The target is LolA, the outer membrane lipoprotein carrier protein from Bacteroidales.

Target sequence: MKRLYILFITAILLCTALSAQEADIRKVAERYKGINTFTTTVIRTKHHAAVAEDAVTKGKFHFMQPNEAYMTFNEGKDMLIMDNGVFTMINDGQESIAKGVTHKQFEVLLIVLKNLLSSDSDSTDIKEVADMEITKQGNLCALTITPIIPDAKAKRRMMFTSFVLTIDIQSSEFKGLRMNEKGKNYTQYDFSD

Starting nanobody, numbered sequentially along the chain: QVQLVESGGGLVQAGDSLRLSCAASGRVNRALDPGWFRQALGKEREFVAVITRLDGSTYYTDSVKGRFTISRDNAKNTVYLQMNSLKPEDTAVYYCARLRPQDDPDSYDPSSALYWGQGTQVTVSS

Predicted starting complex, target first:
Amino acid sequence: MKRLYILFITAILLCTALSAQEADIRKVAERYKGINTFTTTVIRTKHHAAVAEDAVTKGKFHFMQPNEAYMTFNEGKDMLIMDNGVFTMINDGQESIAKGVTHKQFEVLLIVLKNLLSSDSDSTDIKEVADMEITKQGNLCALTITPIIPDAKAKRRMMFTSFVLTIDIQSSEFKGLRMNEKGKNYTQYDFSD
Amino acid sequence: QVQLVESGGGLVQAGDSLRLSCAASGRVNRALDPGWFRQALGKEREFVAVITRLDGSTYYTDSVKGRFTISRDNAKNTVYLQMNSLKPEDTAVYYCARLRPQDDPDSYDPSSALYWGQGTQVTVSS
């Protein structure tokens, strides 16, 4: 009886220690529970390694249940749109729909986001679609998402190398999304009220 | 690939009402704001009304405020313009459009449109 309880308590403590970082991230689902629409200010920073100054633009992010989100900048001349699994980009007023490996990379990001917002264990096995790394610095938790692209030709055509979701573990809120590109280029989205 | 088709135009007398419809076929970018413009003979195309995607706010050009109402049916992918108390000055070709979101509601103009319909004629006789 006592030996069995000691082993059981030890196993519980090890499970909770191994999952501490994941427990902080899982609080995101509760924070956004019941929210049907969400709008926030976003600051977009575009960084190109060959350019001395970053391009910084203020815009808005919108989310609407069940499967609609978009960011808009420069009076709608630049947009990133997700609508029911279709990803549309508007660049300098020109619309294009993401296809091929780029579509797959956005789809992986969406799978991860849906998993984080789910209070249920019915999620897709993320390990089959992405390599994931969790790092913490102060109150910020960074979730690095590297989509798994097995086809070597597709991998050479990738627009993105990884995504980084930033969460404030004190508020359990999304604070940022970084889209890393080849050549140490990136686009950073910072969300604020 | 997106086609906007207006219907409901016609010839009416002053004081009458008309309801214009704008049906979309193909994939419509739902992040855009539905709107209506009109063009009278010999004049520039002008803004009439918009309904924003974000919160459903409506904005109208001054000459139609209180007489025209824009609305939408998301299930039918259709946008409406209810035009009441029509005047001869409302005579124009009416175009539905899908507009890039604007921060300032006074910034909706023809350059904001990503997609246009083919237009429907409204003629108001005295």

All structures and binding effects here are model predictions, so experiments might show something different.

The first design makes the mutation R100N in the binder's CDR3, where Arg100 rests against the target's Gly76 and Lys77. It is predicted to bind far more weakly than the starting nanobody, and no reliable bound structure emerges. Asparagine may be too short to reach this target loop.

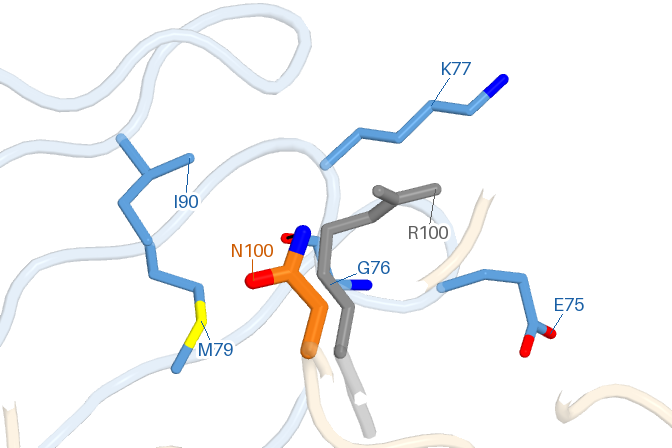
R100N near the target's Glu75, Gly76, Lys77 and Met79, with the old side chain in gray, the new one in orange and target residues in blue. Dashes in these pictures mark polar contacts in a single prediction; the text goes by what most predictions agree on, which may be fewer bonds.

Y115M, also in CDR3, replaces a tyrosine that hydrogen bonds to the target's Glu95. The predicted effect is strongly negative, leaving the binder's placement uncertain. Methionine has neither the hydroxyl nor the rigid ring that positions it, and either loss could matter.

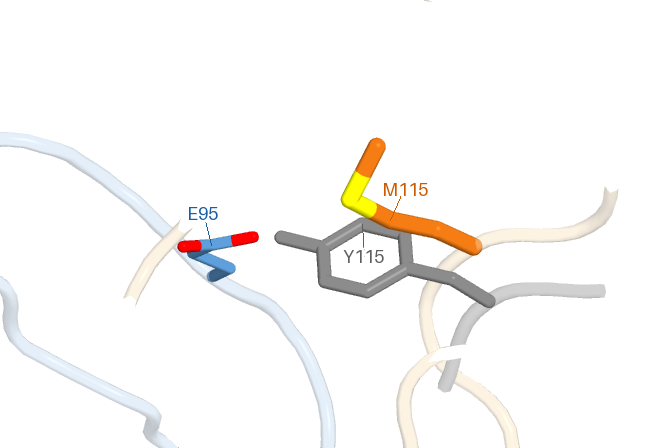
Y115M beside the target's Glu95.

In CDR1, A31S changes an alanine that sits against the target's Tyr70 and Ile81. This is a much poorer predicted binder, without a trustworthy complex to inspect. Serine adds only a hydroxyl, but burying a polar group on a greasy patch is probably costly.

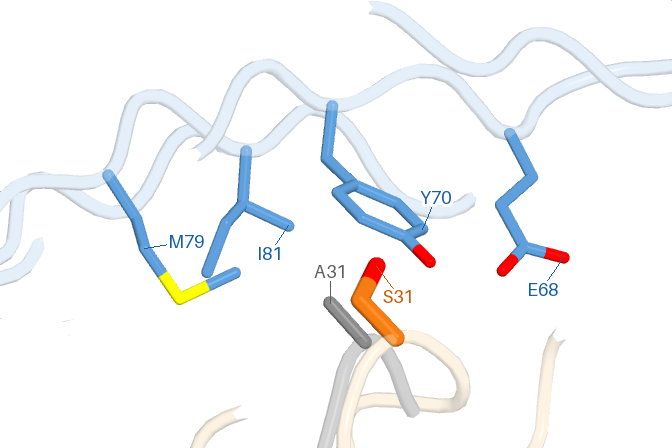
A31S with the target's Glu68, Tyr70, Met79 and Ile81.

P101H swaps out the CDR3 proline that touches the target's Met79. The design is expected to be a far weaker binder, and its position on the target is unresolved. Proline offers a compact nonpolar surface and stiffens the loop, and histidine likely gives up both advantages.

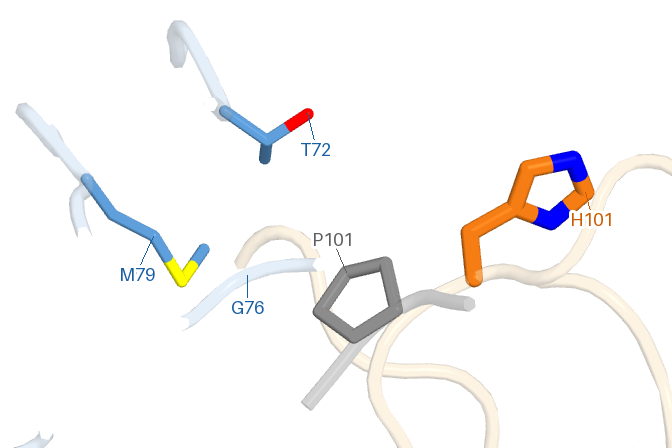
P101H near the target's Thr72, Gly76 and Met79.

L114F alters a CDR3 leucine lying against the target's Glu95. Predicted binding is much weaker, again with no dependable structure. Both side chains are hydrophobic, so the broader, flatter ring may simply fit badly.

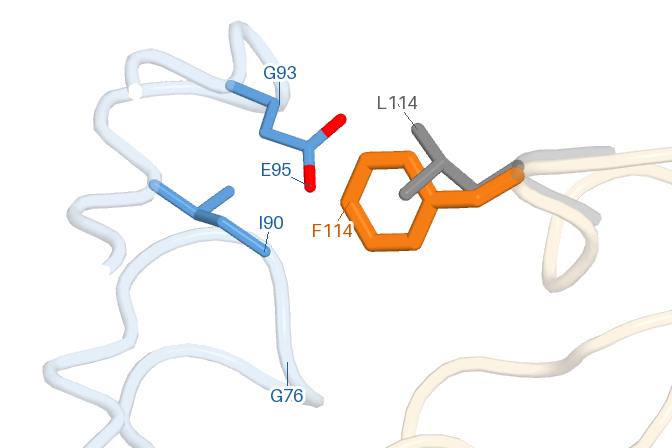
L114F with the target's Gly76, Ile90, Gly93 and Glu95.

Over in CDR2, L54I changes a leucine that contacts the target's Thr39 and His62. This design is predicted to bind more tightly and becomes the running best. Ile54 keeps His62 and trades Thr39 for Met64. Branching closer to the backbone seems to steer the side chain toward the methionine, a good nonpolar partner.

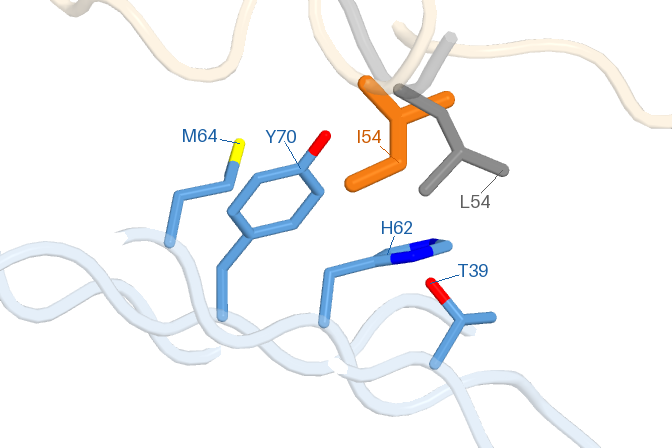
L54I among the target's Thr39, His62, Met64 and Tyr70.

Building on L54I, the next design adds L32Y+D106G, in CDR1 and CDR3 respectively. Neither original residue has a lasting contact with the target. The predicted effect is positive, and both mutations join the running best.

The binder's Tyr32 now lies on the target's Ile81 and Ile90, and both touches and hydrogen bonds to Glu95, while Gly106 makes no consistent contact. Nearby, the binder's Asn29 switches its hydrogen bond from the target's Glu95 to Thr88 and settles against Ile81. The binder's Arg30 also gains a hydrogen bond to the backbone of the target's Pro66. Tyrosine plausibly suits a greasy patch with an acidic edge, but the mutations arrive together, so neither can be credited alone.

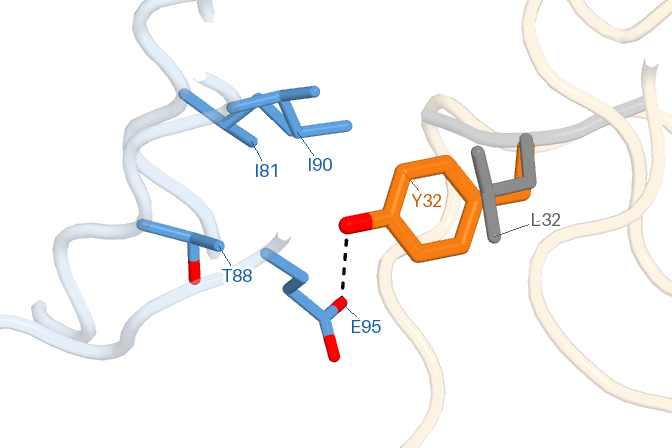
L32Y with the target's Ile81, Thr88, Ile90 and Glu95.

S112N changes a CDR3 serine that has no regular contact with the target. The result is a poorer predicted binder than the running best. Asn112 makes no lasting contact either, while the binder's Ile54 loses touch with the target's Met64. The contacts don't show how these changes are linked.

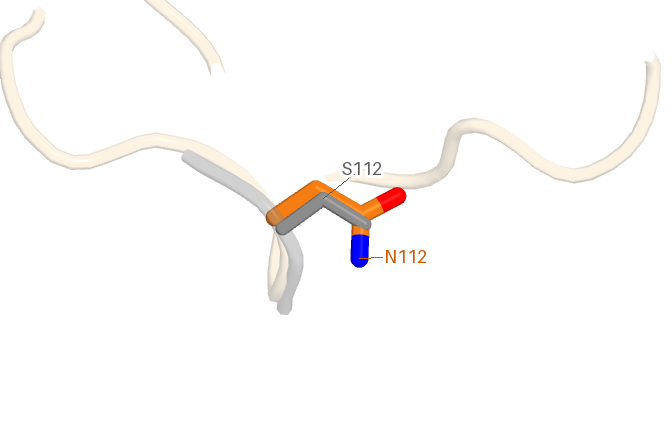
S112N, with no target residue close enough to draw.

V28I enlarges a CDR1 valine that only grazes the target's Asp83. The design is expected to be a stronger binder and takes over as the running best. Ile28 still just brushes Asp83, but a backbone hydrogen bond appears between the binder's Pro101 and the target's Gly76. Any benefit is probably indirect, perhaps through how the loops settle.

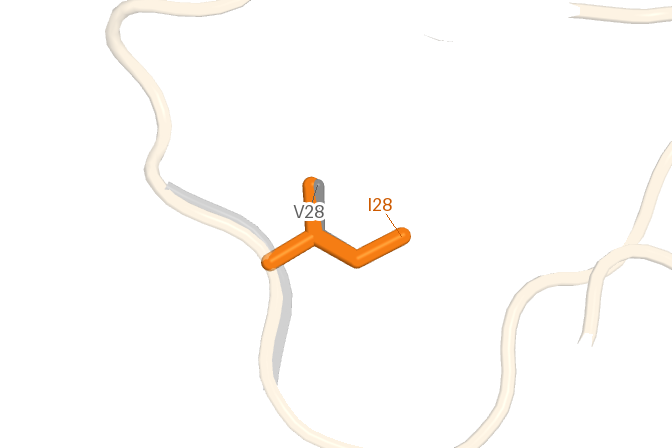
V28I, with no target residue near enough to be shown.

Y115R revisits the binder's Tyr115, which now both leans on the target's Glu95 and hydrogen bonds to it. It is predicted to bind far more weakly than the running best, and no convincing complex forms. Arginine could in principle pair with glutamate, yet it fares badly, as methionine did. The site seems to favor tyrosine's particular shape and hydroxyl over a flexible chain.

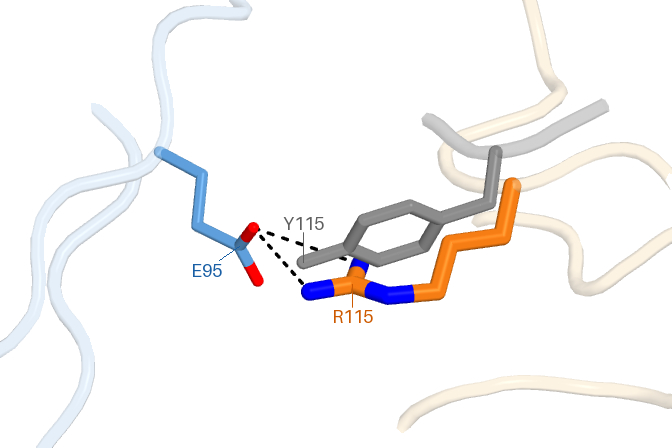
Y115R next to the target's Glu95.

R53W replaces the CDR2 arginine that forms a salt bridge with the target's Glu68. The predicted effect is large and negative. Trp53 lies against Met64 and Glu68 but cannot pair with the charge. Elsewhere, the binder's Arg27 and Pro101 gain contacts with the target's Asp83 and Tyr70 respectively, while the backbone hydrogen bonds to Pro66 and Gly76 disappear. Extra hydrophobic surface apparently does not repay the lost salt bridge and the wider disturbance.

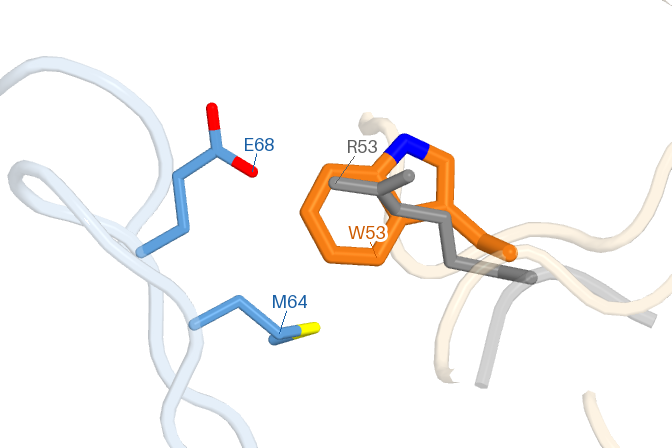
R53W beside the target's Met64 and Glu68.

N29H+I54Y changes CDR1 and CDR2 together. In the running best, Asn29 touches the target's Ile81 and hydrogen bonds to Thr88, while Ile54 nestles against His62, Met64 and Tyr70. The pair gives a much poorer predicted binder, with no credible bound arrangement. Either new ring could crowd its site, and this design cannot separate their effects.

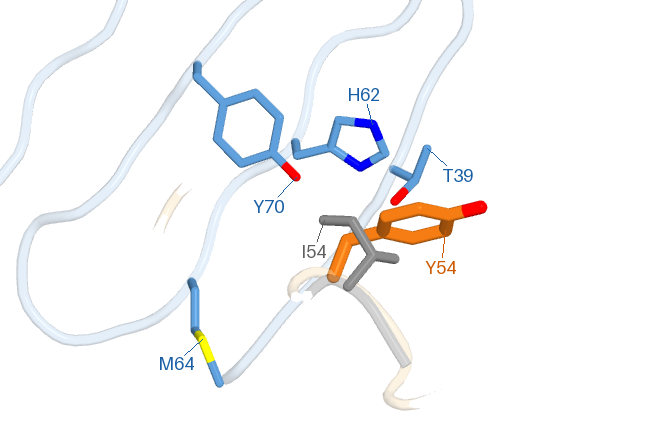
I54Y among the target's Thr39, His62, Met64 and Tyr70.

R30L+I54E pairs another substitution of that isoleucine with a change to the binder's Arg30. This arginine forms salt bridges with the target's Glu68 and Asp83 and hydrogen bonds to the backbone of Pro66 and Asn67, while its own backbone bonds to Asp83. The design is expected to be a much weaker binder.

Leu30 hardly reaches the two acids, and Glu54 keeps only His62. The binder's Arg27 picks up a salt bridge to Asp83, which evidently does not compensate. Removing a positive charge and adding a negative one near an acidic patch could both hurt.

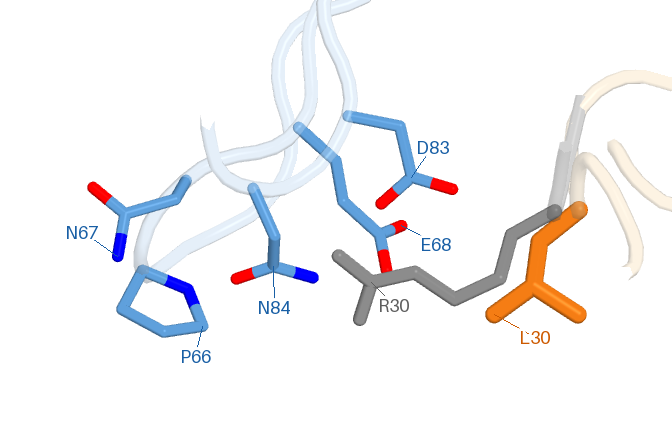
R30L with the target's Pro66, Asn67, Glu68 and Asp83.

Q102W+S107G makes two changes in CDR3. Gln102 rests on the target's Glu75 and hydrogen bonds to its backbone, whereas Ser107 only skims that residue. The predicted effect is sharply negative.

Trp102 still touches Glu75 but without the hydrogen bond, and Gly107 has no stable contact. The binder's Pro101 and Asp103 lose their backbone hydrogen bonds to the target's Gly76 and Glu75, with Pro101 instead engaging Tyr70 and Thr72. The binder's Ala31 also lets go of the target's Ile81. CDR3 appears to shift out of its fit, though either mutation could be responsible.

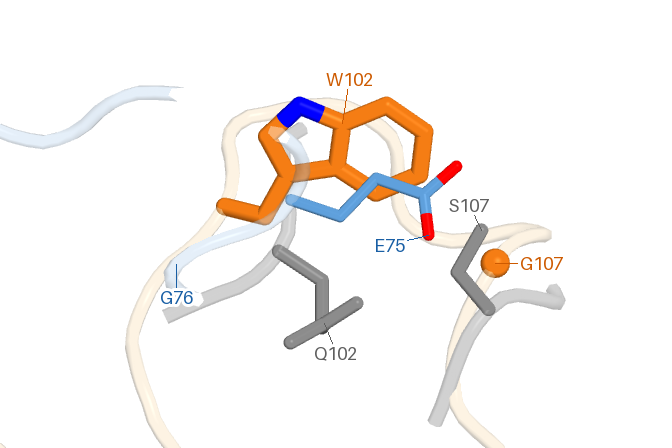
Q102W+S107G near the target's Glu75 and Gly76.

R30G removes the side chain that links the binder to the target's Pro66, Asn67, Glu68 and Asp83. This design is predicted to bind far more weakly. Gly30 retains just the backbone hydrogen bond to Asp83, and the binder's Pro101 loses its bond to the target's Gly76. As a lone mutation, it supports Arg30 as an anchor, although glycine may also loosen the loop.

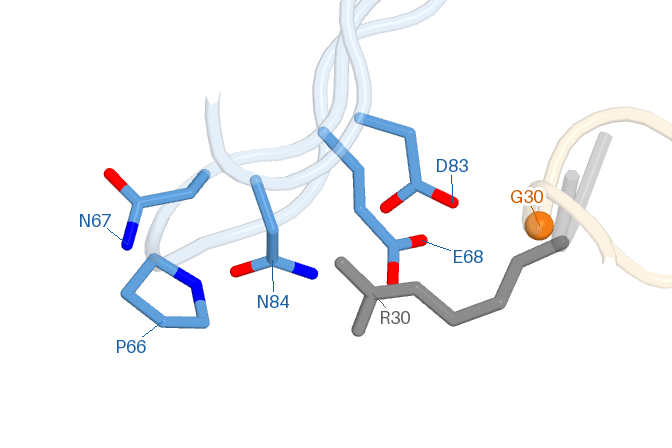
R30G with the target's Pro66, Asn67, Glu68 and Asp83.

R27N shortens a CDR1 arginine that lies on the target's Val86 and hydrogen bonds to the backbone of Asp83. It is a poorer predicted binder than the running best. Asn27 holds no consistent contact, suggesting that arginine's reach matters here.

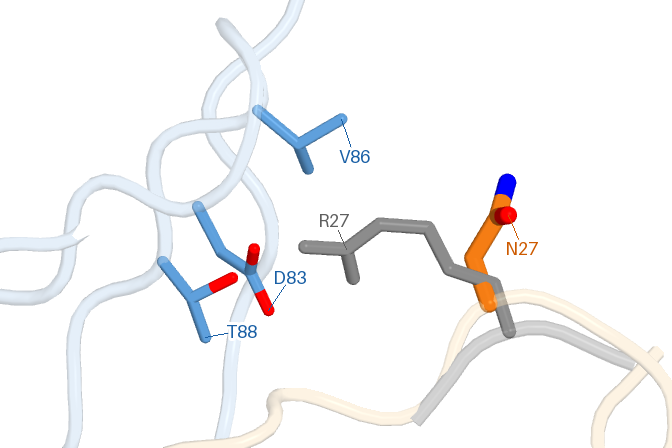
R27N near the target's Asp83, Val86 and Thr88.

The best design overall carries V28I+L32Y+L54I+D106G. It is predicted to bind far more tightly than the starting nanobody, with a confidently modelled interface.

Final sequence: QVQLVESGGGLVQAGDSLRLSCAASGRINRAYDPGWFRQALGKEREFVAVITRIDGSTYYTDSVKGRFTISRDNAKNTVYLQMNSLKPEDTAVYYCARLRPQDDPGSYDPSSALYWGQGTQVTVSS

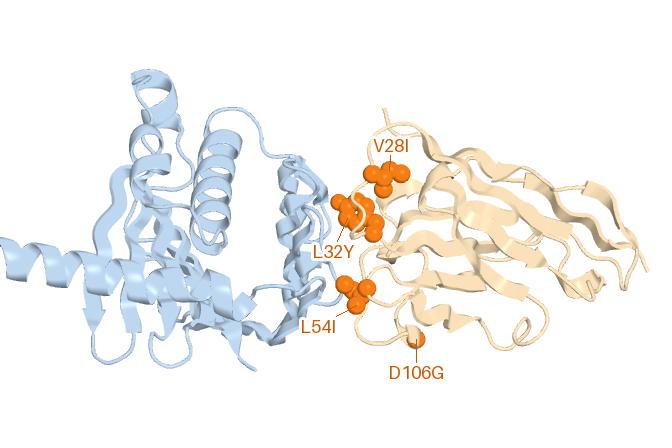
The final complex, with the target in pale blue, the binder in pale orange and side chains that differ from the start as orange spheres.

The predictions favor a binder that meets this target's acidic patch with arginines. Binder positions 30 and 53 pair with the target's Glu68, with Arg30 also reaching Asp83, and Arg27 stretches to Val86 and the Asp83 backbone. On the target's greasy surface, they favor a small alanine at binder position 31 against Tyr70 and Ile81, and isoleucine at 54 against His62, Met64 and Tyr70.

Around the target's Glu95, the preferred side chain is tyrosine, at binder position 115 and probably at 32, where it also covers Ile81 and Ile90. The target's Glu75 to Lys77 loop is best met by the binder's Arg100, Pro101, Gln102 and Asp103, whose hydrogen bonds there are worth preserving. Isoleucine at binder position 28 seems to help indirectly.

The predictions disfavor shortening or neutralizing these arginines, adding a hydroxyl at binder position 31, and replacing Tyr115 with a flexible chain. They also warn against assuming that bigger is better: every ring substituted at an existing contact belongs to a weaker predicted binder, while Tyr32 takes a position that had no lasting contact before.